# Antibody replacements against a DUF6894 family protein

The target is a DUF6894 family protein from Devosia nitrariae: MPHYFFDVENGSAFRDYVGRDLASLQAAKREADEALSAAVKNDLSRDTRRDIAINVRDEASIVVLRVALSYSATPPLPQG

The starting antibody Fv, with its heavy and light chains each numbered sequentially, is: VH: EVQLVESGGGLIQPGGSLRLSCAASGFTISRSAMSWVRQAPGKGLEWVSVIYRSGSIYYADSVKGRFTISRDNSKNTLYLQMSSLRAEDTAVYYCARLSSGSPSYWGQGTMVTVSS VL: DIQMTQSPFTLSASVGDRVTITCRASQSTDGKLNWYQQKPGKAPKLLIYAAFILQSGVPSRFSGSESGTDFTLTISSLQPEDFATYYCQQISEESTTFGQGTKVEIK

This is the structural model for those sequences.
């Protein structure tokens, strides 16, 4: 069974030393999407800008998938 | 369903030895990172040891040279061999499975009491 | 080793209160910090990992944040089931360190 590592970027970087056994890259993508969703749900009420990414690495330490979200809430531009 | 069941706790004299077991089900222990964490009565959590999927092992300074973590993959069981026990080792000992670098499944704990 | 200083040690609060618990790391971390809830006689339960990601099944009233070496757990509106002890945990490959804990008690 393939083994994948899920690194998190949010200003800081969190390296996953443990990883998880998952049946496929498609399963790893579902896990990464869920983590990203949980991160967004926790955080957006307090930020005007948020950049979050999950980097999925394989056992050769190659990033095989990146899921990312960029959020901003900026004031309207002046009419000019 | 993931389950972790610790056993082997009890009353022991200072200087004694004791082996704790953690029977795992619902996952393969050899493909996981596993940890022991203890909690003295009325006190906070203290990490004890970890064994990674690779077989790499690390210990807290307070237990180095006295405790040995190991696993028996044929029995899907994690062990903590404790020797030269001291009164300050008195605690509930939890077995935990790490998920993405974090303990996410914990056993119920087994109590070790070191007393004269 | 990174030392974790958790504050306060005890906090009295009422249902509906906003509760804030802080952990300070002795040196910079990579956002490798978890928050746990523990009720008497029970094993700890993971609430938040990577400083801010809610564990599956954890209510959205829990949130985590990071500023430098300071980490914060917030409960936006305290519920009866939230009276418990909370721990932060800094994670490194070779060691981990728990904070001393914060007991949240009914006022």
């Amino acid at each position: 069974m393939p083994h994948y590592f899920f690194d998190v970027e949010n200003g800081s970087a969190f390296r996953d030393y443990v990883g998880r056994d998952l049946a496929s890259l498609q399963a790893a993508k579902r896990e990464a999407d869920e983590a990203l969703s949980a991160a967004v749900k926790n955080d957006l009420s307090r930020d005007t800008r948020r950049d979050i990414a999950i980097n999925v690495r394989d056992e050769a330490s190659i990033v095989v998938l990146r899921v990312a979200l960029s959020y901003s809430a900026t004031p309207p531009l002046p009419q000019g | 369903e993931v389950q972790l069941v610790e056993s082997g706790g009890g009353l022991i004299q200072p200087g004694g030895s004791l082996r704790l077991s953690c029977a795992a089900s619902g996952f393969t222990i050899s493909r996981s990172a596993m940890s022991w964490v203890r909690q003295a009565p009325g006190k906070g959590l203290e990490w004890v040891s970890v064994i990674y999927r690779s077989g790499s092992i690390y210990y807290a300074d307070s237990v180095k040279g006295r405790f040995t973590i190991s696993r028996d993959n044929s029995k899907n069981t994690l062990y903590l061999q404790m020797s030269s026990l001291r009164a300050e080792d008195t605690a509930v000992y939890y077995c935990a499975r790490l998920s993405s670098g974090s303990p996410s499944y914990w056993g119920q704990g087994t109590m070790v009491t070191v007393s004269s | 080793d990174i030392q974790m200083t958790q504050s306060p040690f005890t906090l009295s609060a009422s249902v509906g209160d906003r509760v804030t618990i802080t952990c300070r790391a002795s040196q910079s971390t990579d956002g490798k910090l978890n928050w746990y809830q523990q009720k008497p006689g029970k094993a700890p339960k993971l609430l938040i990992y990577a400083a801010f990601i809610l564990q599956s099944g954890v209510p959205s009233r829990f949130s985590g944040s990071e500023s430098g070496t300071d980490f914060t757990l917030t409960i936006s509106s305290l519920q009866p089931e939230d009276f418990a002890t909370y721990y932060c945990q800094q994670i490194s490959e070779e060691s981990t360190t728990f904070g001393q804990g914060t007991k949240v008690e009914i006022k």

All structures and binding effects here are computed predictions, not measurements.

## Mutant 1

With heavy glycine 101 to leucine in CDR-H3, is affinity predicted to rise or fall against the starting design, the first reference?

Result: It is predicted to rise. Glycine has no steady contact, whereas Leu101 packs against target Phe6 on a strand and Ala35 on a helix, and makes a backbone hydrogen bond with target Arg20. Covering that nonpolar patch probably helps. This mutant becomes the reference.

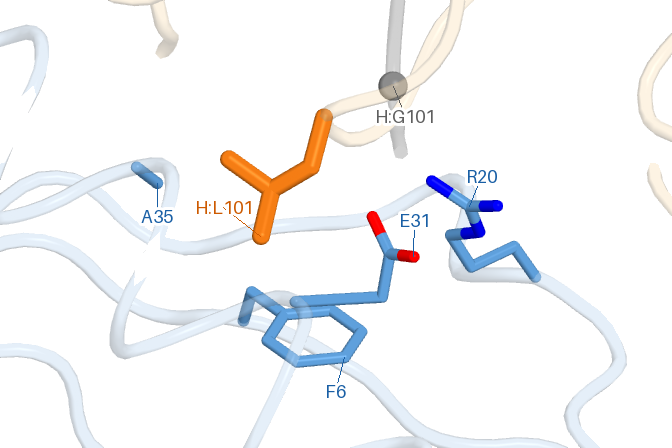
Heavy glycine 101 to leucine near target Phe6, Arg20 and Ala35, with the old side chain gray, the new one orange and target residues blue. The close-ups each come from a single predicted structure, whose polar contacts are dashed; a bond that most other predictions lack is treated as absent in the text.

## Mutant 2

Can heavy serine 102 to threonine (CDR-H3) with light lysine 32 to phenylalanine (CDR-L1) out-bind the reference?

Result: Yes, it is predicted to. Threonine rests on target Arg20, which serine only grazes. Light Lys32 packs only on target Asp16, while phenylalanine adds Val8, Phe14 and Arg15. A ring plausibly suits this partly hydrophobic surface, though neither replacement is tested alone. Both enter the reference.

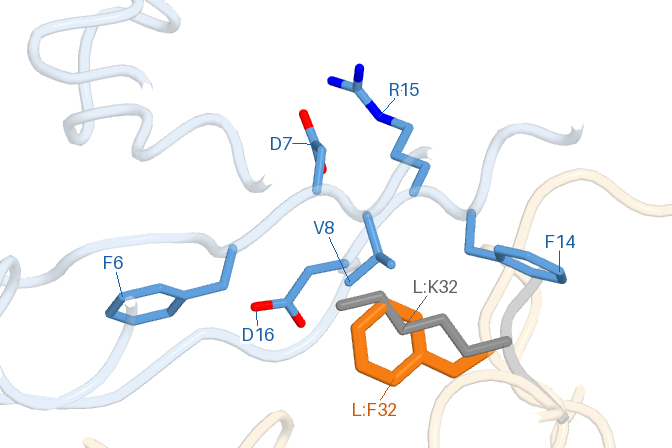
Light lysine 32 to phenylalanine beside target Val8, Phe14, Arg15 and Asp16.

## Mutant 3

Do light aspartate 30 to glutamate and glycine 31 to valine, both in CDR-L1, bring about stronger binding?

Result: No, predicted binding weakens. Light Asp30 hydrogen-bonds to target Tyr17 and pairs backbones with target Arg15. The longer glutamate loses both bonds and lies against target Ala13, while valine makes little contact. The pair may disturb the fit between the two loops.

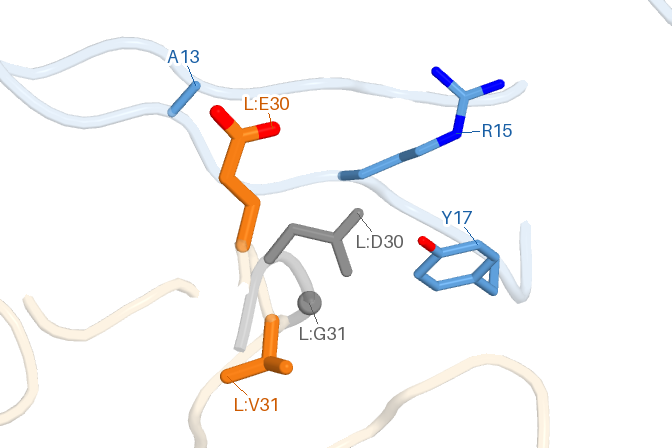
Light aspartate 30 to glutamate and glycine 31 to valine near target Ala13, Arg15 and Tyr17.

## Mutant 4

Would you expect heavy arginine 31 to valine (CDR-H1) with heavy serine 100 to tyrosine (CDR-H3) to destabilise the complex?

Result: Yes, it is predicted to be less stable. Valine cannot keep arginine's salt bridge to target Asp21 or its hydrogen bond to the target Met1 backbone. Tyrosine trades serine's hydrogen bond to target Asp16 for packing on Asp16 and Val18. These polar losses may matter, even though heavy Arg53 now bridges to target Asp21.

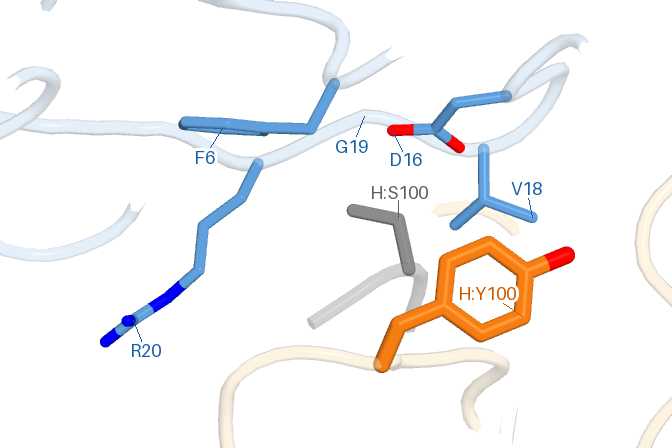
Heavy serine 100 to tyrosine near target Asp16, Val18 and Gly19.

## Mutant 5

Do light aspartate 30 to asparagine and phenylalanine 32 to proline, both in CDR-L1, favour binding or disfavour it?

Result: Neither, by prediction. Asparagine keeps the backbone bond to target Arg15 but loses Tyr17, and proline gives up the ring's packing. New contacts, from heavy Ser100 to target Val18 and Gly19 and from light Ile53 to target Ala35, might compensate, but the tie is not clearly explained. The reference stays.

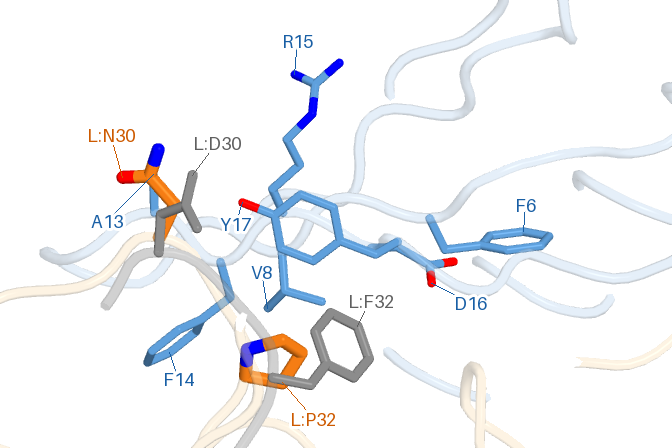
Light aspartate 30 to asparagine and phenylalanine 32 to proline near target Phe14, Arg15 and Tyr17.

## Mutant 6

Does heavy leucine 101 to phenylalanine, in CDR-H3, gain or lose affinity?

Result: Predicted affinity is about the same. In the reference, leucine packs on target Phe6, and the ring also reaches target Val8, Ala35 and Ile54. The patch seems to accept a larger hydrophobic group without rewarding it. Leucine stays.

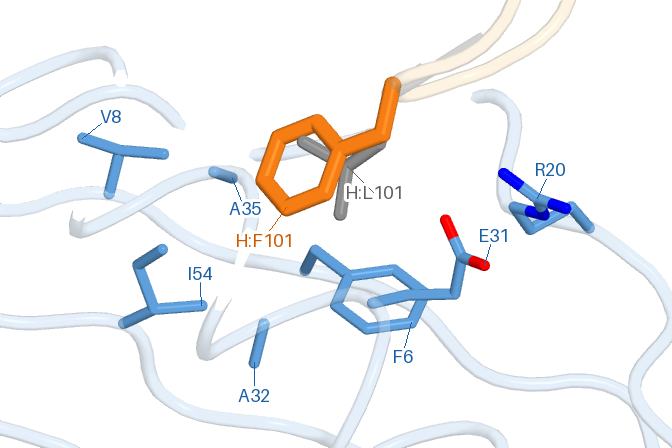
Heavy leucine 101 to phenylalanine among target Phe6, Val8, Ala35 and Ile54.

## Mutant 7

Can heavy leucine 98 to valine, in CDR-H3, out-bind the reference?

Result: No, a tie is predicted. Both side chains pack on target Val18, so the shorter one apparently suffices for this hydrophobic contact. The reference is unchanged.

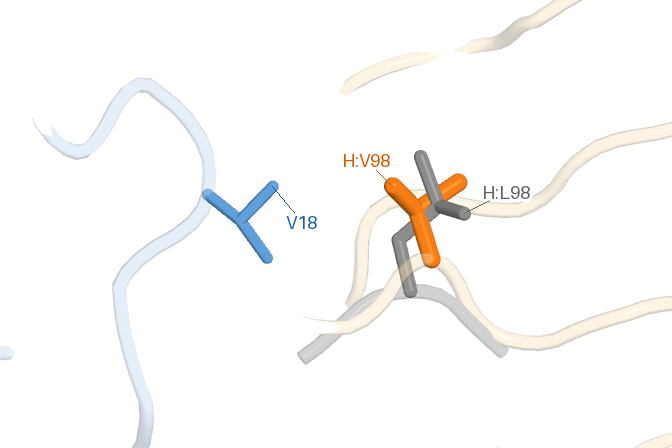
Heavy leucine 98 to valine beside target Val18.

## Mutant 8

Does heavy threonine 102 to serine (CDR-H3) with light phenylalanine 32 to arginine (CDR-L1) strengthen binding?

Result: No, the modelled binding is weaker. Serine still packs on target Arg20, but arginine only brushes the surface the ring covers and forms no salt bridge with target Asp16. Light Glu66, in the framework, also loses its hydrogen bond to target Asn10. The contacts suggest, without proving it, that arginine is the costlier replacement.

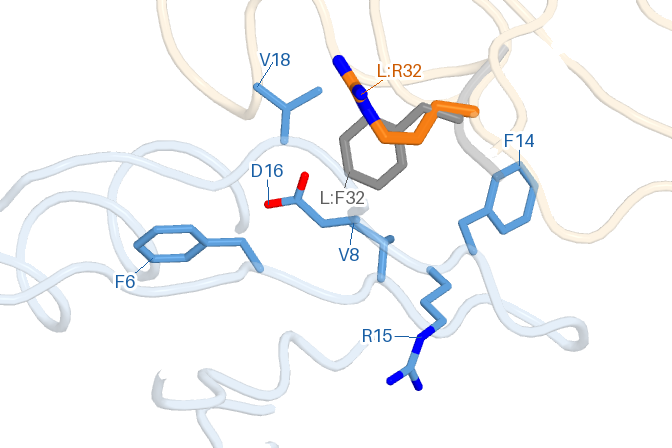
Light phenylalanine 32 to arginine near target Val8, Phe14, Arg15 and Asp16.

## Mutant 9

Would you expect heavy leucine 98 to valine with serine 100 to glycine, both in CDR-H3, to destabilise the complex?

Result: No, computed stability stays about level. Valine keeps the contact with target Val18. Glycine loses the hydrogen bond to target Asp16, while heavy Thr102 swaps packing on target Arg20 for a bond to the Gly19 backbone. The Asp16 bond therefore looks dispensable here. Neither replacement is kept.

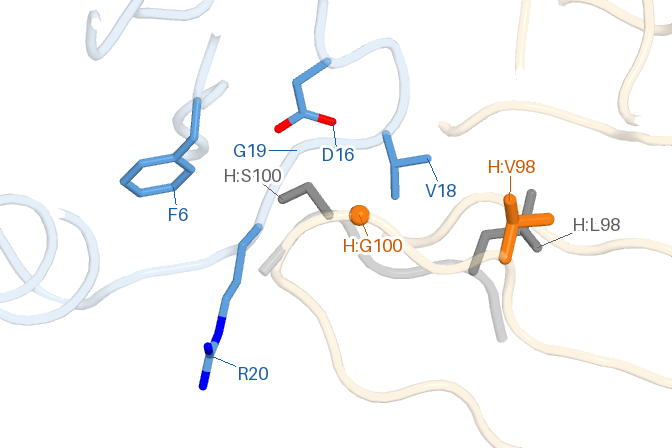
Heavy leucine 98 to valine and serine 100 to glycine near target Asp16, Val18 and Gly19.

## Mutant 10

Does heavy leucine 98 to tyrosine (CDR-H3) with light phenylalanine 32 to proline (CDR-L1) favour binding or disfavour it?

Result: It is predicted to disfavour it. Tyrosine only skims target Val18, where leucine packs, and proline retains just target Phe14 from the ring's contacts. Since the same proline is tolerated in mutant 5, the loss may depend on the combination.

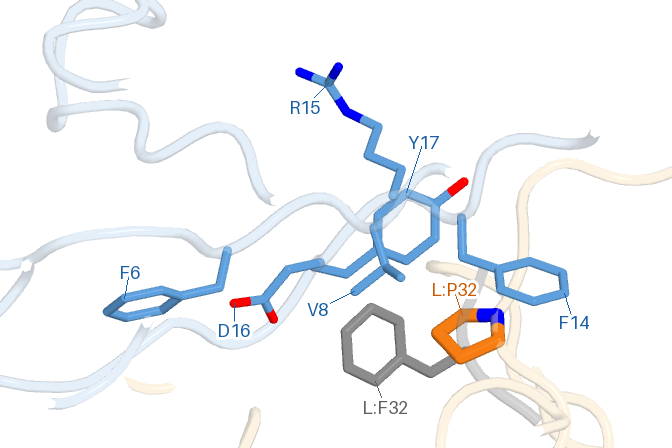
Light phenylalanine 32 to proline near target Val8, Phe14, Arg15 and Asp16.

## Mutant 11

Does light alanine 50 to tyrosine, in CDR-L2, gain or lose affinity?

Result: It loses predicted affinity. Tyrosine keeps alanine's contact with target Val8, adds Phe14 and hydrogen-bonds to the target Phe6 backbone. However, light Phe32 comes off target Val8 and Arg15, and light Phe52 off target Phe14. The new ring probably crowds out its neighbours.

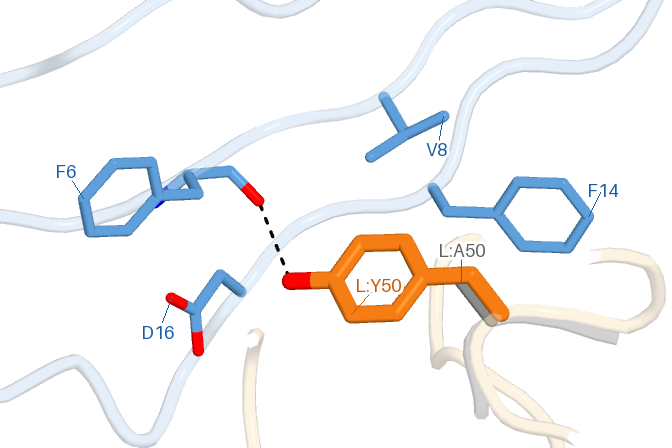
Light alanine 50 to tyrosine beside target Phe6, Val8 and Phe14.

## Mutant 12

Can heavy leucine 98 to isoleucine, in CDR-H3, out-bind the reference?

Result: No, the prediction is a tie. Isoleucine packs on target Val18 as leucine does, suggesting that side-chain branching matters little here. Leucine remains.

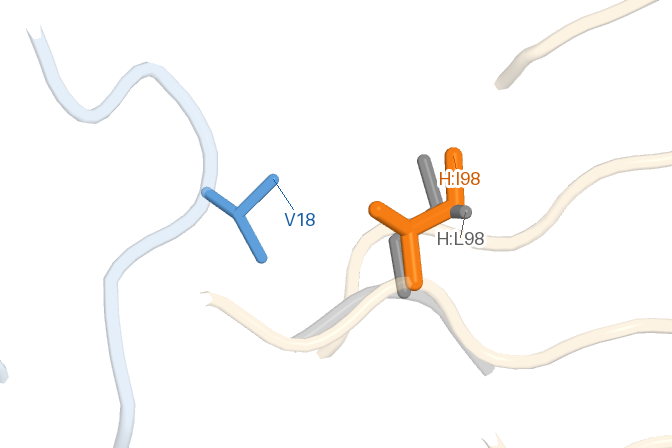
Heavy leucine 98 to isoleucine beside target Val18.

## Mutant 13

Does heavy leucine 101 to isoleucine (CDR-H3) with light glycine 31 to leucine (CDR-L1) bring about stronger binding?

Result: No, binding is predicted to weaken. Isoleucine keeps target Phe6 and adds Glu31 and Ala35. Light Leu31, like glycine, hardly meets the target, but light Asp30 loses target Tyr17 and light Phe32 loses target Val8. A side chain at light 31 may distort the loop, although it is not tested alone.

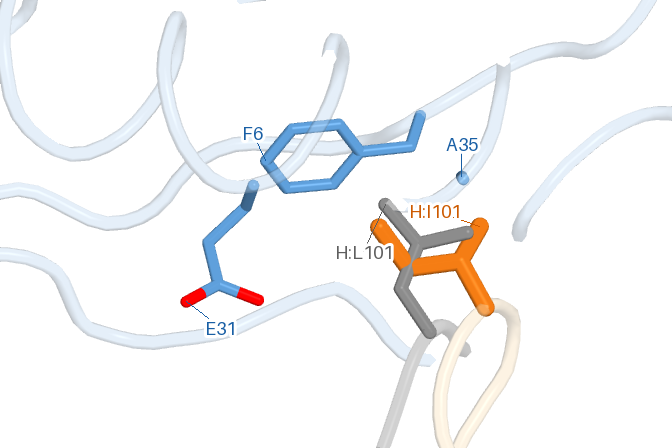
Heavy leucine 101 to isoleucine near target Phe6, Glu31 and Ala35.

## Mutant 14

Would you expect light glycine 31 to tyrosine (CDR-L1) with light serine 92 to threonine (CDR-L3) to destabilise the complex?

Result: Yes, a large loss of stability is predicted. Both positions have only glancing contact with the target, before and after. Again light Asp30 lets go of target Tyr17 and light Phe32 of target Val8, which suggests indirect damage through the shape of CDR-L1.

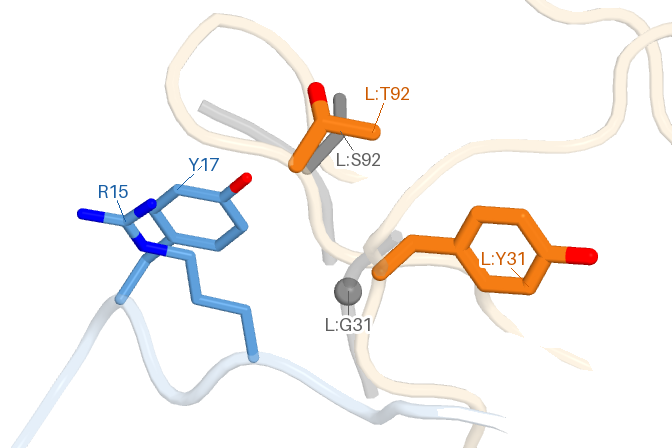
Light glycine 31 to tyrosine and serine 92 to threonine near target Arg15 and Tyr17.

## Mutant 15

Does heavy leucine 98 to tyrosine (CDR-H3) with light glutamate 93 to glycine (CDR-L3) favour binding or disfavour it?

Result: It is predicted to favour it. Tyrosine packs on target Val18 as leucine does, while glycine gives up glutamate's packing on target Tyr17. Heavy Ser100 gains packing and two hydrogen bonds with the target Gly19 backbone, so CDR-H3 may sit better. The same tyrosine appears in the weaker mutant 10, and neither replacement can claim the credit alone. Both enter the reference.

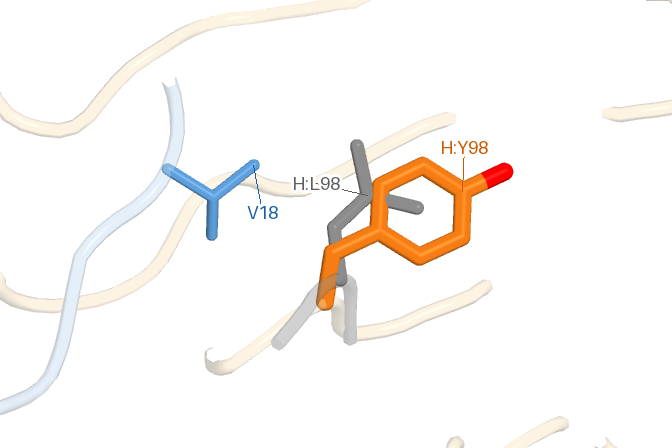
Heavy leucine 98 to tyrosine beside target Val18.

## Mutant 16

With heavy serine 100 to threonine (CDR-H3) and light isoleucine 53 to phenylalanine (CDR-L2), does affinity rise or fall?

Result: Predicted affinity falls. Threonine keeps serine's hydrogen bonds and adds packing on target Phe6 and Asp16. Phenylalanine keeps target Val8 and Ala39 but exchanges Ala38 for Ala35 and Ile54. Meanwhile heavy Leu101 loses target Ala35, and light Phe52 loses target Phe14 and its backbone bond to Asn42. The added bulk may displace these neighbours.

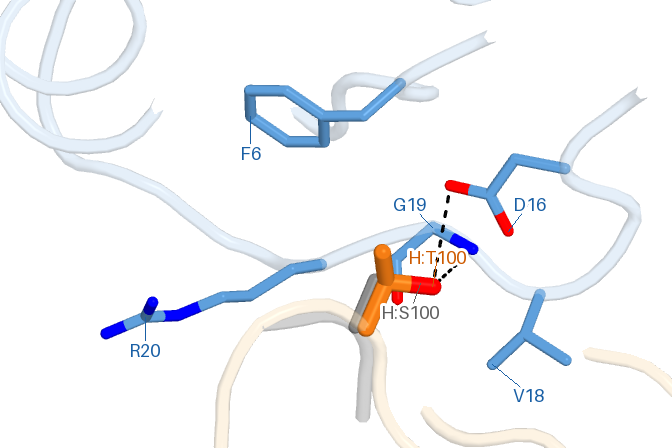
Heavy serine 100 to threonine near target Phe6, Asp16 and Gly19.

## Mutant 17

Can light glycine 31 to tyrosine (CDR-L1) with light leucine 54 to asparagine (CDR-L2) out-bind the reference?

Result: No, it is predicted to fall far short. Asparagine hydrogen-bonds to target Asn42, whereas leucine only grazes target Ala38. Tyrosine makes little contact, and light Phe32 again loses target Val8. These small changes do not explain so large a drop, but sharing Tyr31 with mutant 14 makes it the likely cause.

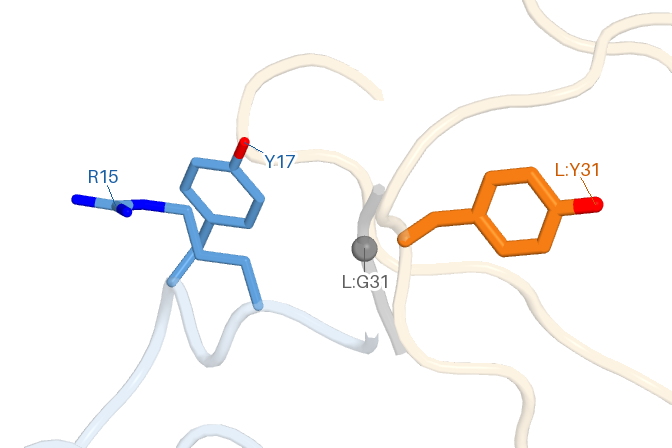
Light glycine 31 to tyrosine near target Arg15 and Tyr17.

## The final design

Mutant 15 is the best overall and is predicted to bind far better than the start, with a confidently modelled interface. It carries heavy Tyr98, Leu101 and Thr102 with light Phe32 and Gly93.

Its sequence is: VH: EVQLVESGGGLIQPGGSLRLSCAASGFTISRSAMSWVRQAPGKGLEWVSVIYRSGSIYYADSVKGRFTISRDNSKNTLYLQMSSLRAEDTAVYYCARYSSLTPSYWGQGTMVTVSS VL: DIQMTQSPFTLSASVGDRVTITCRASQSTDGFLNWYQQKPGKAPKLLIYAAFILQSGVPSRFSGSESGTDFTLTISSLQPEDFATYYCQQISGESTTFGQGTKVEIK

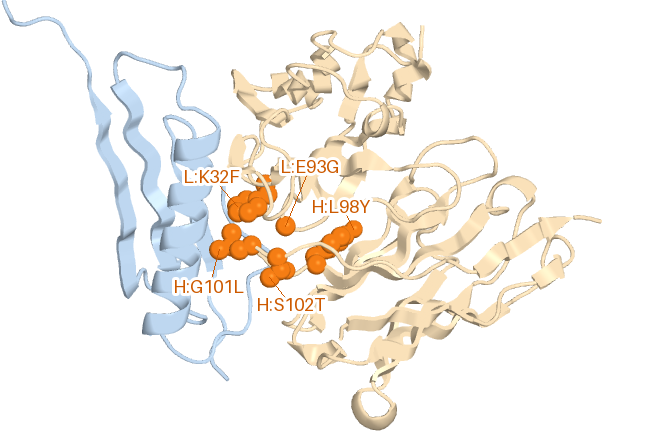
The whole final complex, with the target pale blue, the binder pale orange and side chains that differ from the start as orange spheres.

## What this target wants

The predictions favour hydrophobic cover for the target's strands and adjoining helix. Heavy 101 suits leucine or phenylalanine against target Phe6 and Ala35, the only gain traced to a single replacement. Light Phe32, Ala50, Phe52 and Ile53 gather around target Val8 and Phe14. Heavy 98 accepts several aliphatic side chains against target Val18, and tyrosine when paired with light Gly93.

Along the target's loops, the favoured design relies on polar contacts: light Asp30 with target Arg15 and Tyr17, a small heavy Ser100 with target Asp16 and Gly19, and heavy Arg31 and Arg53 with target Asp21 and Glu59 respectively.

The predictions argue against replacing light Gly31, especially with tyrosine, though every such mutant carries a second change. They also disfavour tyrosine at light 50 and, less certainly, arginine at light 32 or extra bulk at heavy 100 and light 53. Added contacts appear to be of little use when they push neighbouring residues off the target.